# Mutating a nanobody against the cold-shock protein CspA

The target is CspA, a cold-shock DNA-binding domain-containing protein from Nitrososphaerota: MPNFCMILSLYAQLMVYTWCFLRNFNMETGTVKWFNQRKGFGFIEREGEAKDLFVHQTEVEGNIRDGDKVEFDIGESEKGPNATKVKRVE

The starting binder is a nanobody: QVQLQESGGGLVQAGGSLRLSCAASGNTSGILYMGWYRQAPGKERELVAGINSDGSIDYADSVKGRFTISRDNAKNTVYLQMNSLKPEDTAVYYCAVDVLLAGDERGYYIYWGQGTQVTVSS

This is the structural model for those sequences.
Amino acid sequence: MPNFCMILSLYAQLMVYTWCFLRNFNMETGTVKWFNQRKGFGFIEREGEAKDLFVHQTEVEGNIRDGDKVEFDIGESEKGPNATKVKRVE
Amino acid sequence: QVQLQESGGGLVQAGGSLRLSCAASGNTSGILYMGWYRQAPGKERELVAGINSDGSIDYADSVKGRFTISRDNAKNTVYLQMNSLKPEDTAVYYCAVDVLLAGDERGYYIYWGQGTQVTVSS
């Protein structure tokens, strides 16, 4: 018979896996409001959000331009929330 | 709030040099970019040179090799060394800073200096 500790550990792993999976399914999307290529930063607008999300060129995979659709994670910085792992959606 | 103190403009003969200074004070922790812009009569304001907070530097093509931008991070001061000046460089030069503020006033702001005239005579 499987021991109780082994079953509980598997359940705990499934709970963590499910939570991580659901969180990854909720990756954020938005539209590049503007991105200044020379200055190396810009903002992403999101439907239903009052405030635009800051993005720095070091967090961009590839290139982005004004009006591009992008996907990203939400990060935290000392200046507030920012976009991370930003990439264009085709 | 960010306050900018500009200095260093004036009249110079073609081929000469000038050095502009711009010191930022106030809430400077959120500065993203410090730069120099210029506006000649009848023209739109254009970026001349700028420094990102990550240290990367950009120049307008028309000034590459002649102008050098630098920053003193301890003083939040940006400098523009302008060499081999041409009459075409005649303009009002503006210092500006891009700032991302946190907290209750969170947002993106640009603060501008009043501008300093640079006149290059032929």

The target's site centers on strands bearing Trp34, Phe41, Phe43, Phe54 and His56. Around them lie loop residues Arg38, Lys39 and Lys79, and helical Gln57 and Thr58. Numbering is sequential along each chain, not by an antibody scheme. All structures and outcomes here are computed, and none is measured.

## Ile31→Trp

The binder's Ile31, in CDR1, only grazes the target's Lys79. What does a bulky ring do here? Tryptophan is predicted to strengthen binding, and this design becomes the current lead. Trp31 makes no lasting contact with the target, so the contacts leave the gain unexplained.

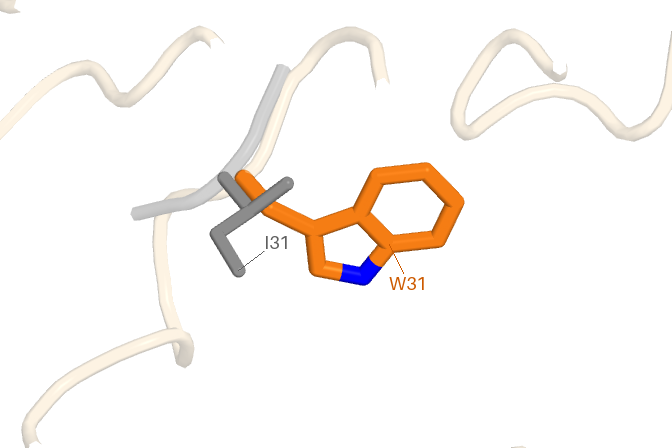
Ile31→Trp, with the old side chain gray and the new one orange; target residues, blue in these close-ups, are too distant to be drawn. Here and below, any dashes link polar atoms that lie close in one sampled model; some don't hold up in repeat predictions, and the text doesn't count them.

## Arg106→Gln

Arg106 in CDR3 brushes the target's Lys51. Does removing its charge matter? The score is essentially unchanged, and arginine stays. Gln106 rests against Lys51, apparently to no net advantage.

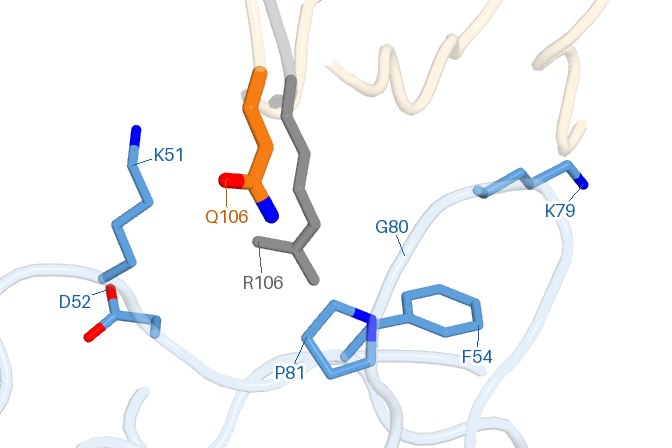
Arg106→Gln near the target's Lys51, Lys79 and Pro81.

## Asp58→Phe

Asp58 in CDR2 forms a salt bridge with the target's Arg38. How does an aromatic ring compare? The variant is expected to be a stronger binder and is carried forward. Phe58 lies against Arg38, and the binder's Ser56 gains a hydrogen bond to the target's Gln57. A cation–π interaction may be worth more here than the salt bridge.

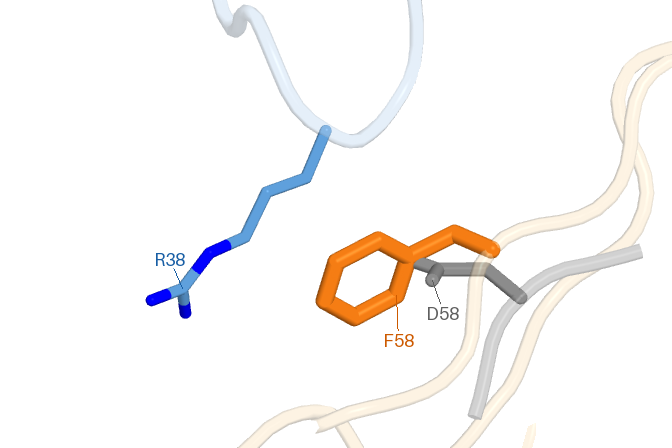
Asp58→Phe beside the target's Arg38.

## Asn52→Thr/Arg106→Lys

Asn52 in CDR2 hydrogen-bonds to the target's His56 and Lys39 backbone, while Arg106 sits near the like-charged Lys51. What happens when both are shortened? The pair is far inferior by the score and is dropped. No reliable binding pose emerges. Losing asparagine's amide is a plausible cause, but this trial cannot separate the mutations.

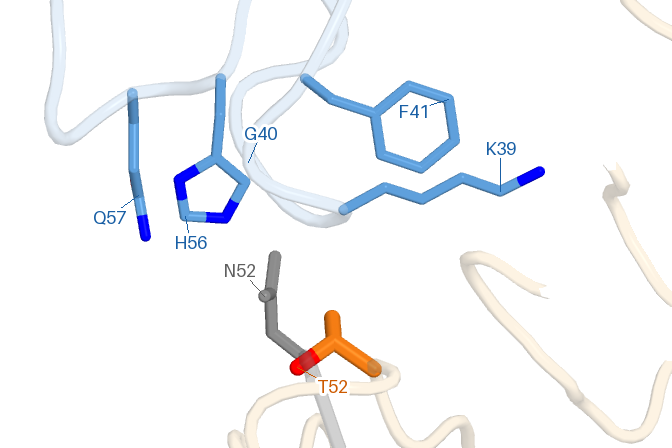
Asn52→Thr near the target's Lys39 and His56.

## Asp54→Ala

Asp54 in CDR2 touches the target's His56 and hydrogen-bonds to Gln57. What if only a methyl group remains? This is predicted to weaken binding, so aspartate is kept. Ala54 falls out of contact, and the Asn52–His56 and Ser56–Gln57 hydrogen bonds disappear too. The carboxylate seems to hold its CDR2 neighbors in place.

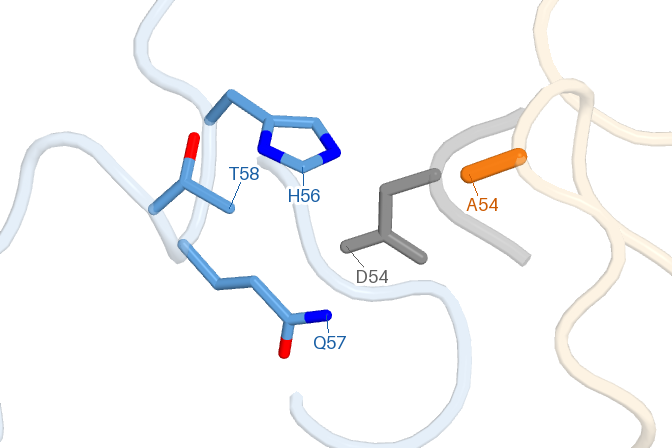
Asp54→Ala by the target's His56, Gln57 and Thr58.

## Ile57→Thr/Tyr108→Val

Ile57 in CDR2 has no persistent target contact, while Tyr108 in CDR3 meets the target's Trp34, Phe41 and Phe43. How do smaller residues fare? Together they are superior by the score, and both enter the current lead.

Thr57 stays off the target, and Val108 keeps Trp34 and Phe41 but releases Phe43. The binder's Tyr33 leaves Phe41 and its Leu100 leaves Phe43, while Ser29 and Arg106 gain hydrogen bonds to the target's Lys79, and Asp98 settles against Lys39. The loops may be seating differently, though neither mutation can be credited alone.

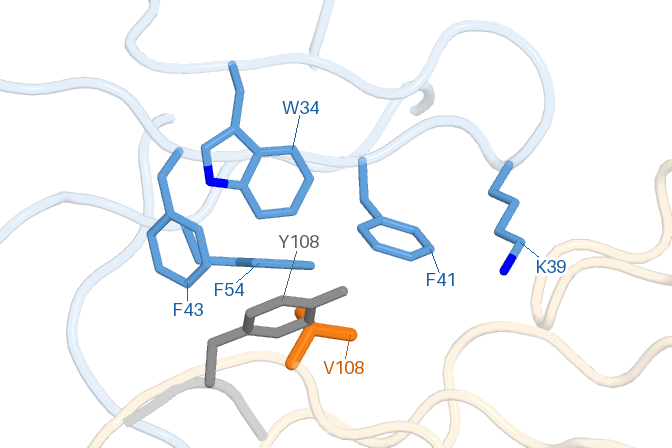
Tyr108→Val among the target's Trp34, Phe41 and Phe43.

## Ser56→Gly/Ala102→Pro

Ser56 hydrogen-bonds to the target's Gln57, and Ala102 in CDR3 touches Lys79. What comes of loosening one loop and stiffening the other? The result is expected to be a weaker binder and is set aside. Pro102 still meets Lys79, but Gly56 loses Gln57, Asn52 loses its hydrogen bonds, and Asp54 slips off His56. A disturbed CDR2 could explain this, although either mutation may be responsible.

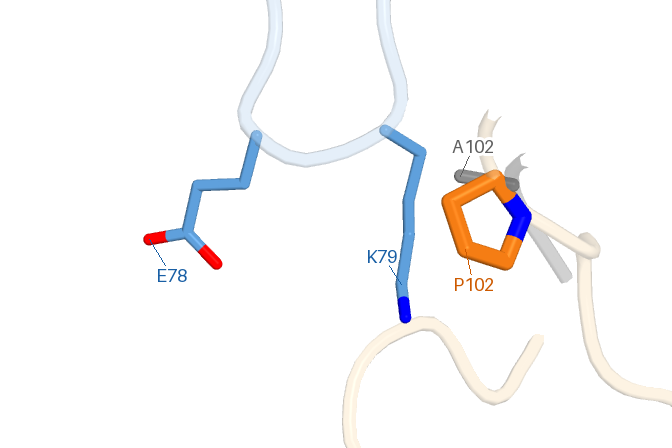
Ala102→Pro near the target's Glu78 and Lys79.

## Val108→Phe

Val108 sits against the target's Trp34 and Phe41. What does restoring a ring do? Phenylalanine is inferior by the score, so valine remains. Phe108 reaches Phe43, and the Tyr33–Phe41 and Leu100–Phe43 contacts return. However, Ser29 loses its bond to Lys79, Asp98 sits less snugly against Lys39, and Arg106 leaves Gly80. The larger side chain may shift the binder away from the target's loops.

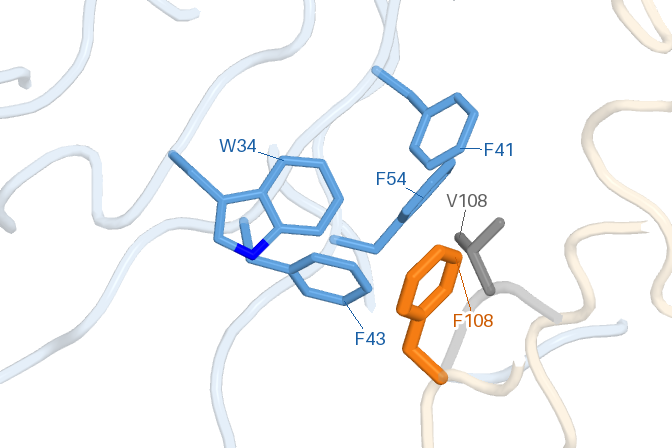
Val108→Phe facing the target's Trp34, Phe41 and Phe43.

## Asp54→Ser

Asp54 now touches the target's Thr58 as well as His56 and Gln57. Can a hydroxyl stand in for its carboxylate? Serine is predicted to weaken binding sharply and is discarded. The model finds no convincing pose. With alanine also unfavorable, the position appears to need aspartate's charge or reach.

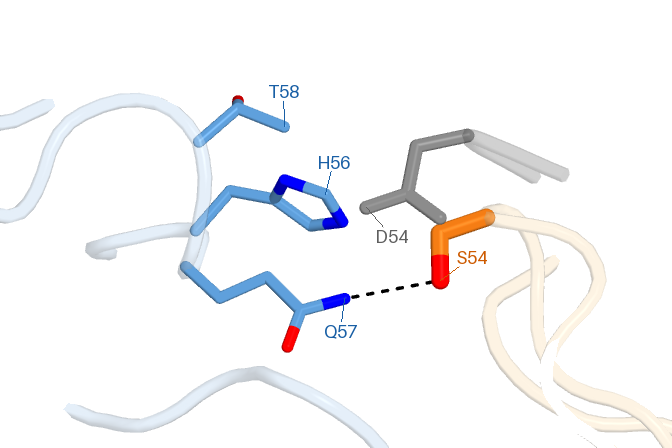
Asp54→Ser by the target's His56, Gln57 and Thr58.

## Gly30→Gln

Gly30 in CDR1 hardly meets the target's Lys79. What does adding a side chain do? The variant is expected to be a weaker binder, and glycine stays. Gln30 leans on Lys79 and Val108 reaches Phe43, but Ser29's hydrogen bond to Lys79 is lost. Glutamine may crowd out that bond.

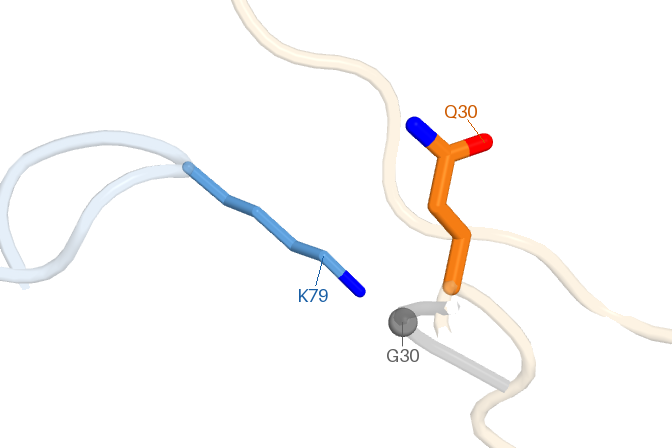
Gly30→Gln beside the target's Lys79.

## Asn52→Gln

Asn52 links the target's Lys39 backbone and His56. Does it matter if the amide extends one carbon farther? By the score, glutamine is far inferior, and it is not kept. The complex cannot be placed with confidence. Since the functional group is unchanged, exact length probably matters.

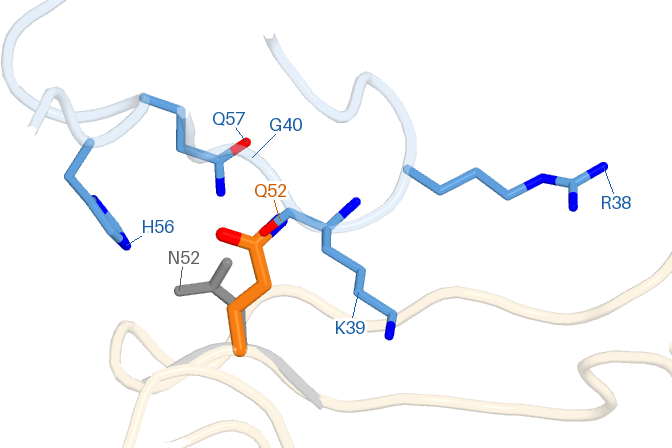
Asn52→Gln, laid onto the earlier design's pose, near the target's Lys39 and His56.

## Val108→Met

How does a flexible chain compare with Val108 against the target's Trp34 and Phe41? Methionine is predicted to weaken binding greatly, leaving valine in place. Like phenylalanine, Met108 extends to Phe43 while the binder's Arg106 leaves Gly80. A compact residue seems to fit better, though the contacts do not explain so large a drop.

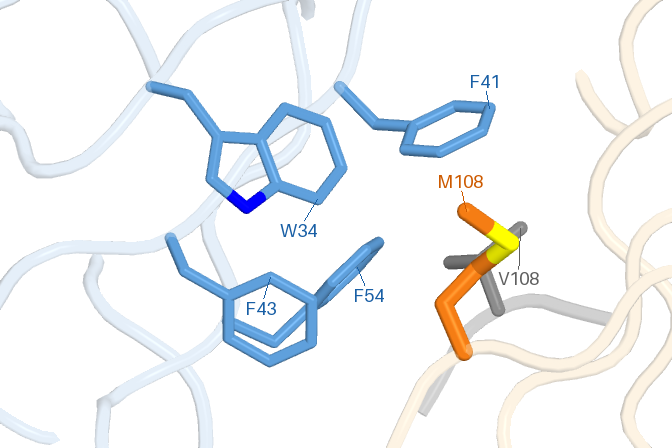
Val108→Met among the target's Trp34, Phe41 and Phe43.

## Leu32→Asn

Leu32 in CDR1 nestles against the target's Phe41 and Phe54. What about a polar residue of similar size? This is expected to be a much weaker binder and is rejected. Its placement on the target becomes uncertain. Burying an amide against these rings would likely cost hydration without supplying hydrogen-bond partners.

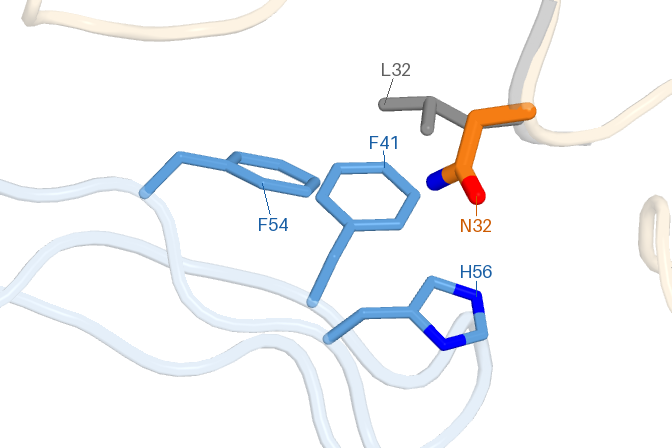
Leu32→Asn, laid onto the earlier design's pose, near the target's Phe41 and Phe54.

## Asn52→Thr/Ser56→Val

Asn52 bonds to the target's Lys39 and His56, and Ser56 to Gln57. How does CDR2 respond to branched residues at both positions? The pair is far inferior by the score, and neither is retained. No dependable pose is found. Every variant lacking Asn52 shares this fate, suggesting that its loss matters, but valine's share is unknown.

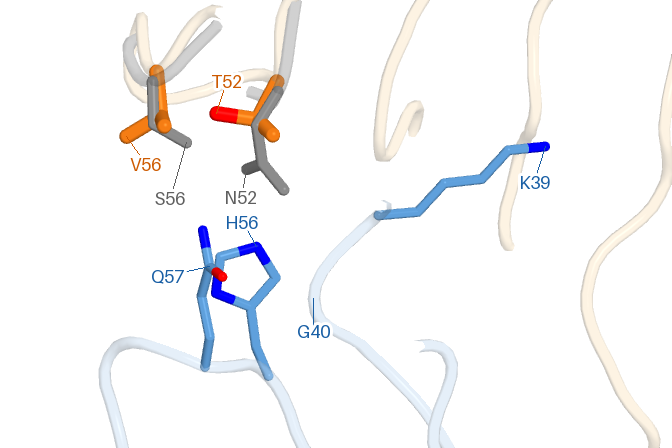
Asn52→Thr/Ser56→Val, laid onto the earlier design's pose, near the target's Lys39, His56 and Gln57.

## Leu100→Gln

Leu100 in CDR3 contacts the target's Phe54 and Lys79. What changes if it turns polar? Glutamine is predicted to weaken binding, so leucine stays. Gln100 keeps the same partners and the binder's Asp104 gains a salt bridge with Lys51, but Arg106 loses its hold on the target's Lys79–Pro81 stretch. Leucine's hydrophobic surface probably suits Phe54 better and may steady CDR3.

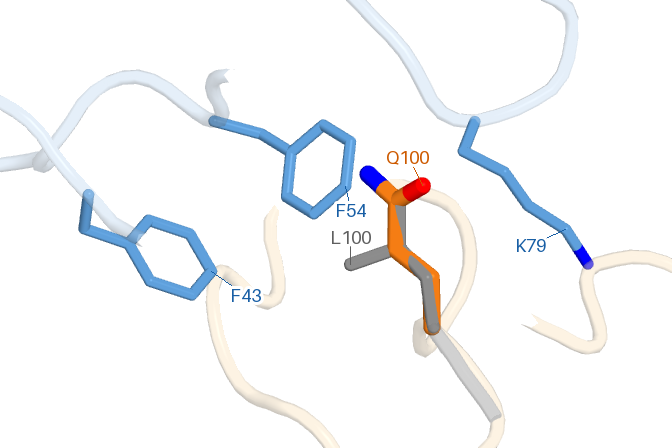
Leu100→Gln by the target's Phe43, Phe54 and Lys79.

## Arg106→Leu

Arg106 now lies along the target's Gly80 and Pro81, hydrogen-bonding to the backbone of Lys79 and Pro81. What does a hydrocarbon side chain do instead? Predicted binding is about the same, and the current lead stands. Leu106 turns to Phe43, while the binder's Gly103 and Asp104 engage the target's Lys51. These contacts may offset those lost. As with glutamine earlier, the position seems tolerant.

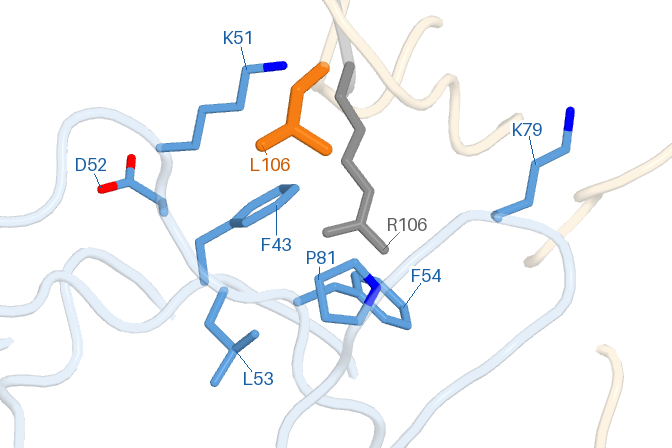
Arg106→Leu near the target's Phe43, Lys51 and Pro81.

## What the target wants

The best design carries Ile31→Trp/Ile57→Thr/Asp58→Phe/Tyr108→Val. It is far superior to the start by the score, with a moderately confident modelled interface.

Its sequence is: QVQLQESGGGLVQAGGSLRLSCAASGNTSGWLYMGWYRQAPGKERELVAGINSDGSTFYADSVKGRFTISRDNAKNTVYLQMNSLKPEDTAVYYCAVDVLLAGDERGVYIYWGQGTQVTVSS

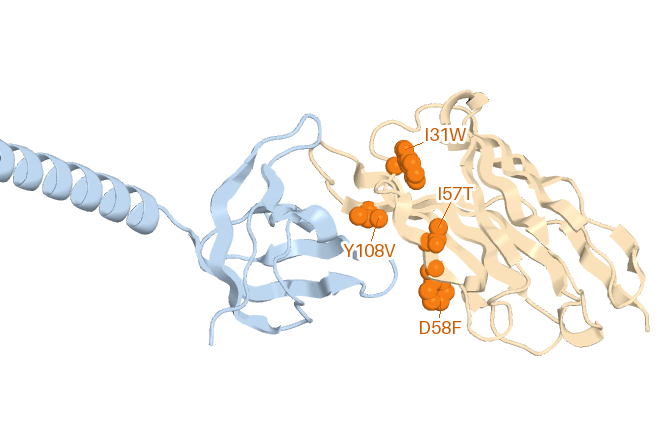
The final complex, with the target pale blue, the binder pale orange and side chains that differ from the start as orange spheres.

The predictions favor hydrophobic side chains on the target's aromatic face: the binder's Leu32 on Phe41 and Phe54, Leu100 on Phe54, and a compact Val108 on Trp34 and Phe41. In CDR2 they favor precise polar contacts, with Asn52 bonding to the target's Lys39 backbone and His56, and Asp54 to Gln57. Ser56 also bonds to Gln57 but is never tested alone.

At the target's basic loops, Phe58 is preferred to aspartate against Arg38, and Gly30 to glutamine near Lys79. The binder's Tyr33, Tyr37 and Asp98 hold Lys39, though none is varied. Trp31 helps for reasons the contacts do not reveal, and position 106 accepts several chemistries.

The predictions argue against polar replacements for the binder's Leu32 or Leu100, longer side chains at 108, and the substitutions tried at Asn52 and Asp54.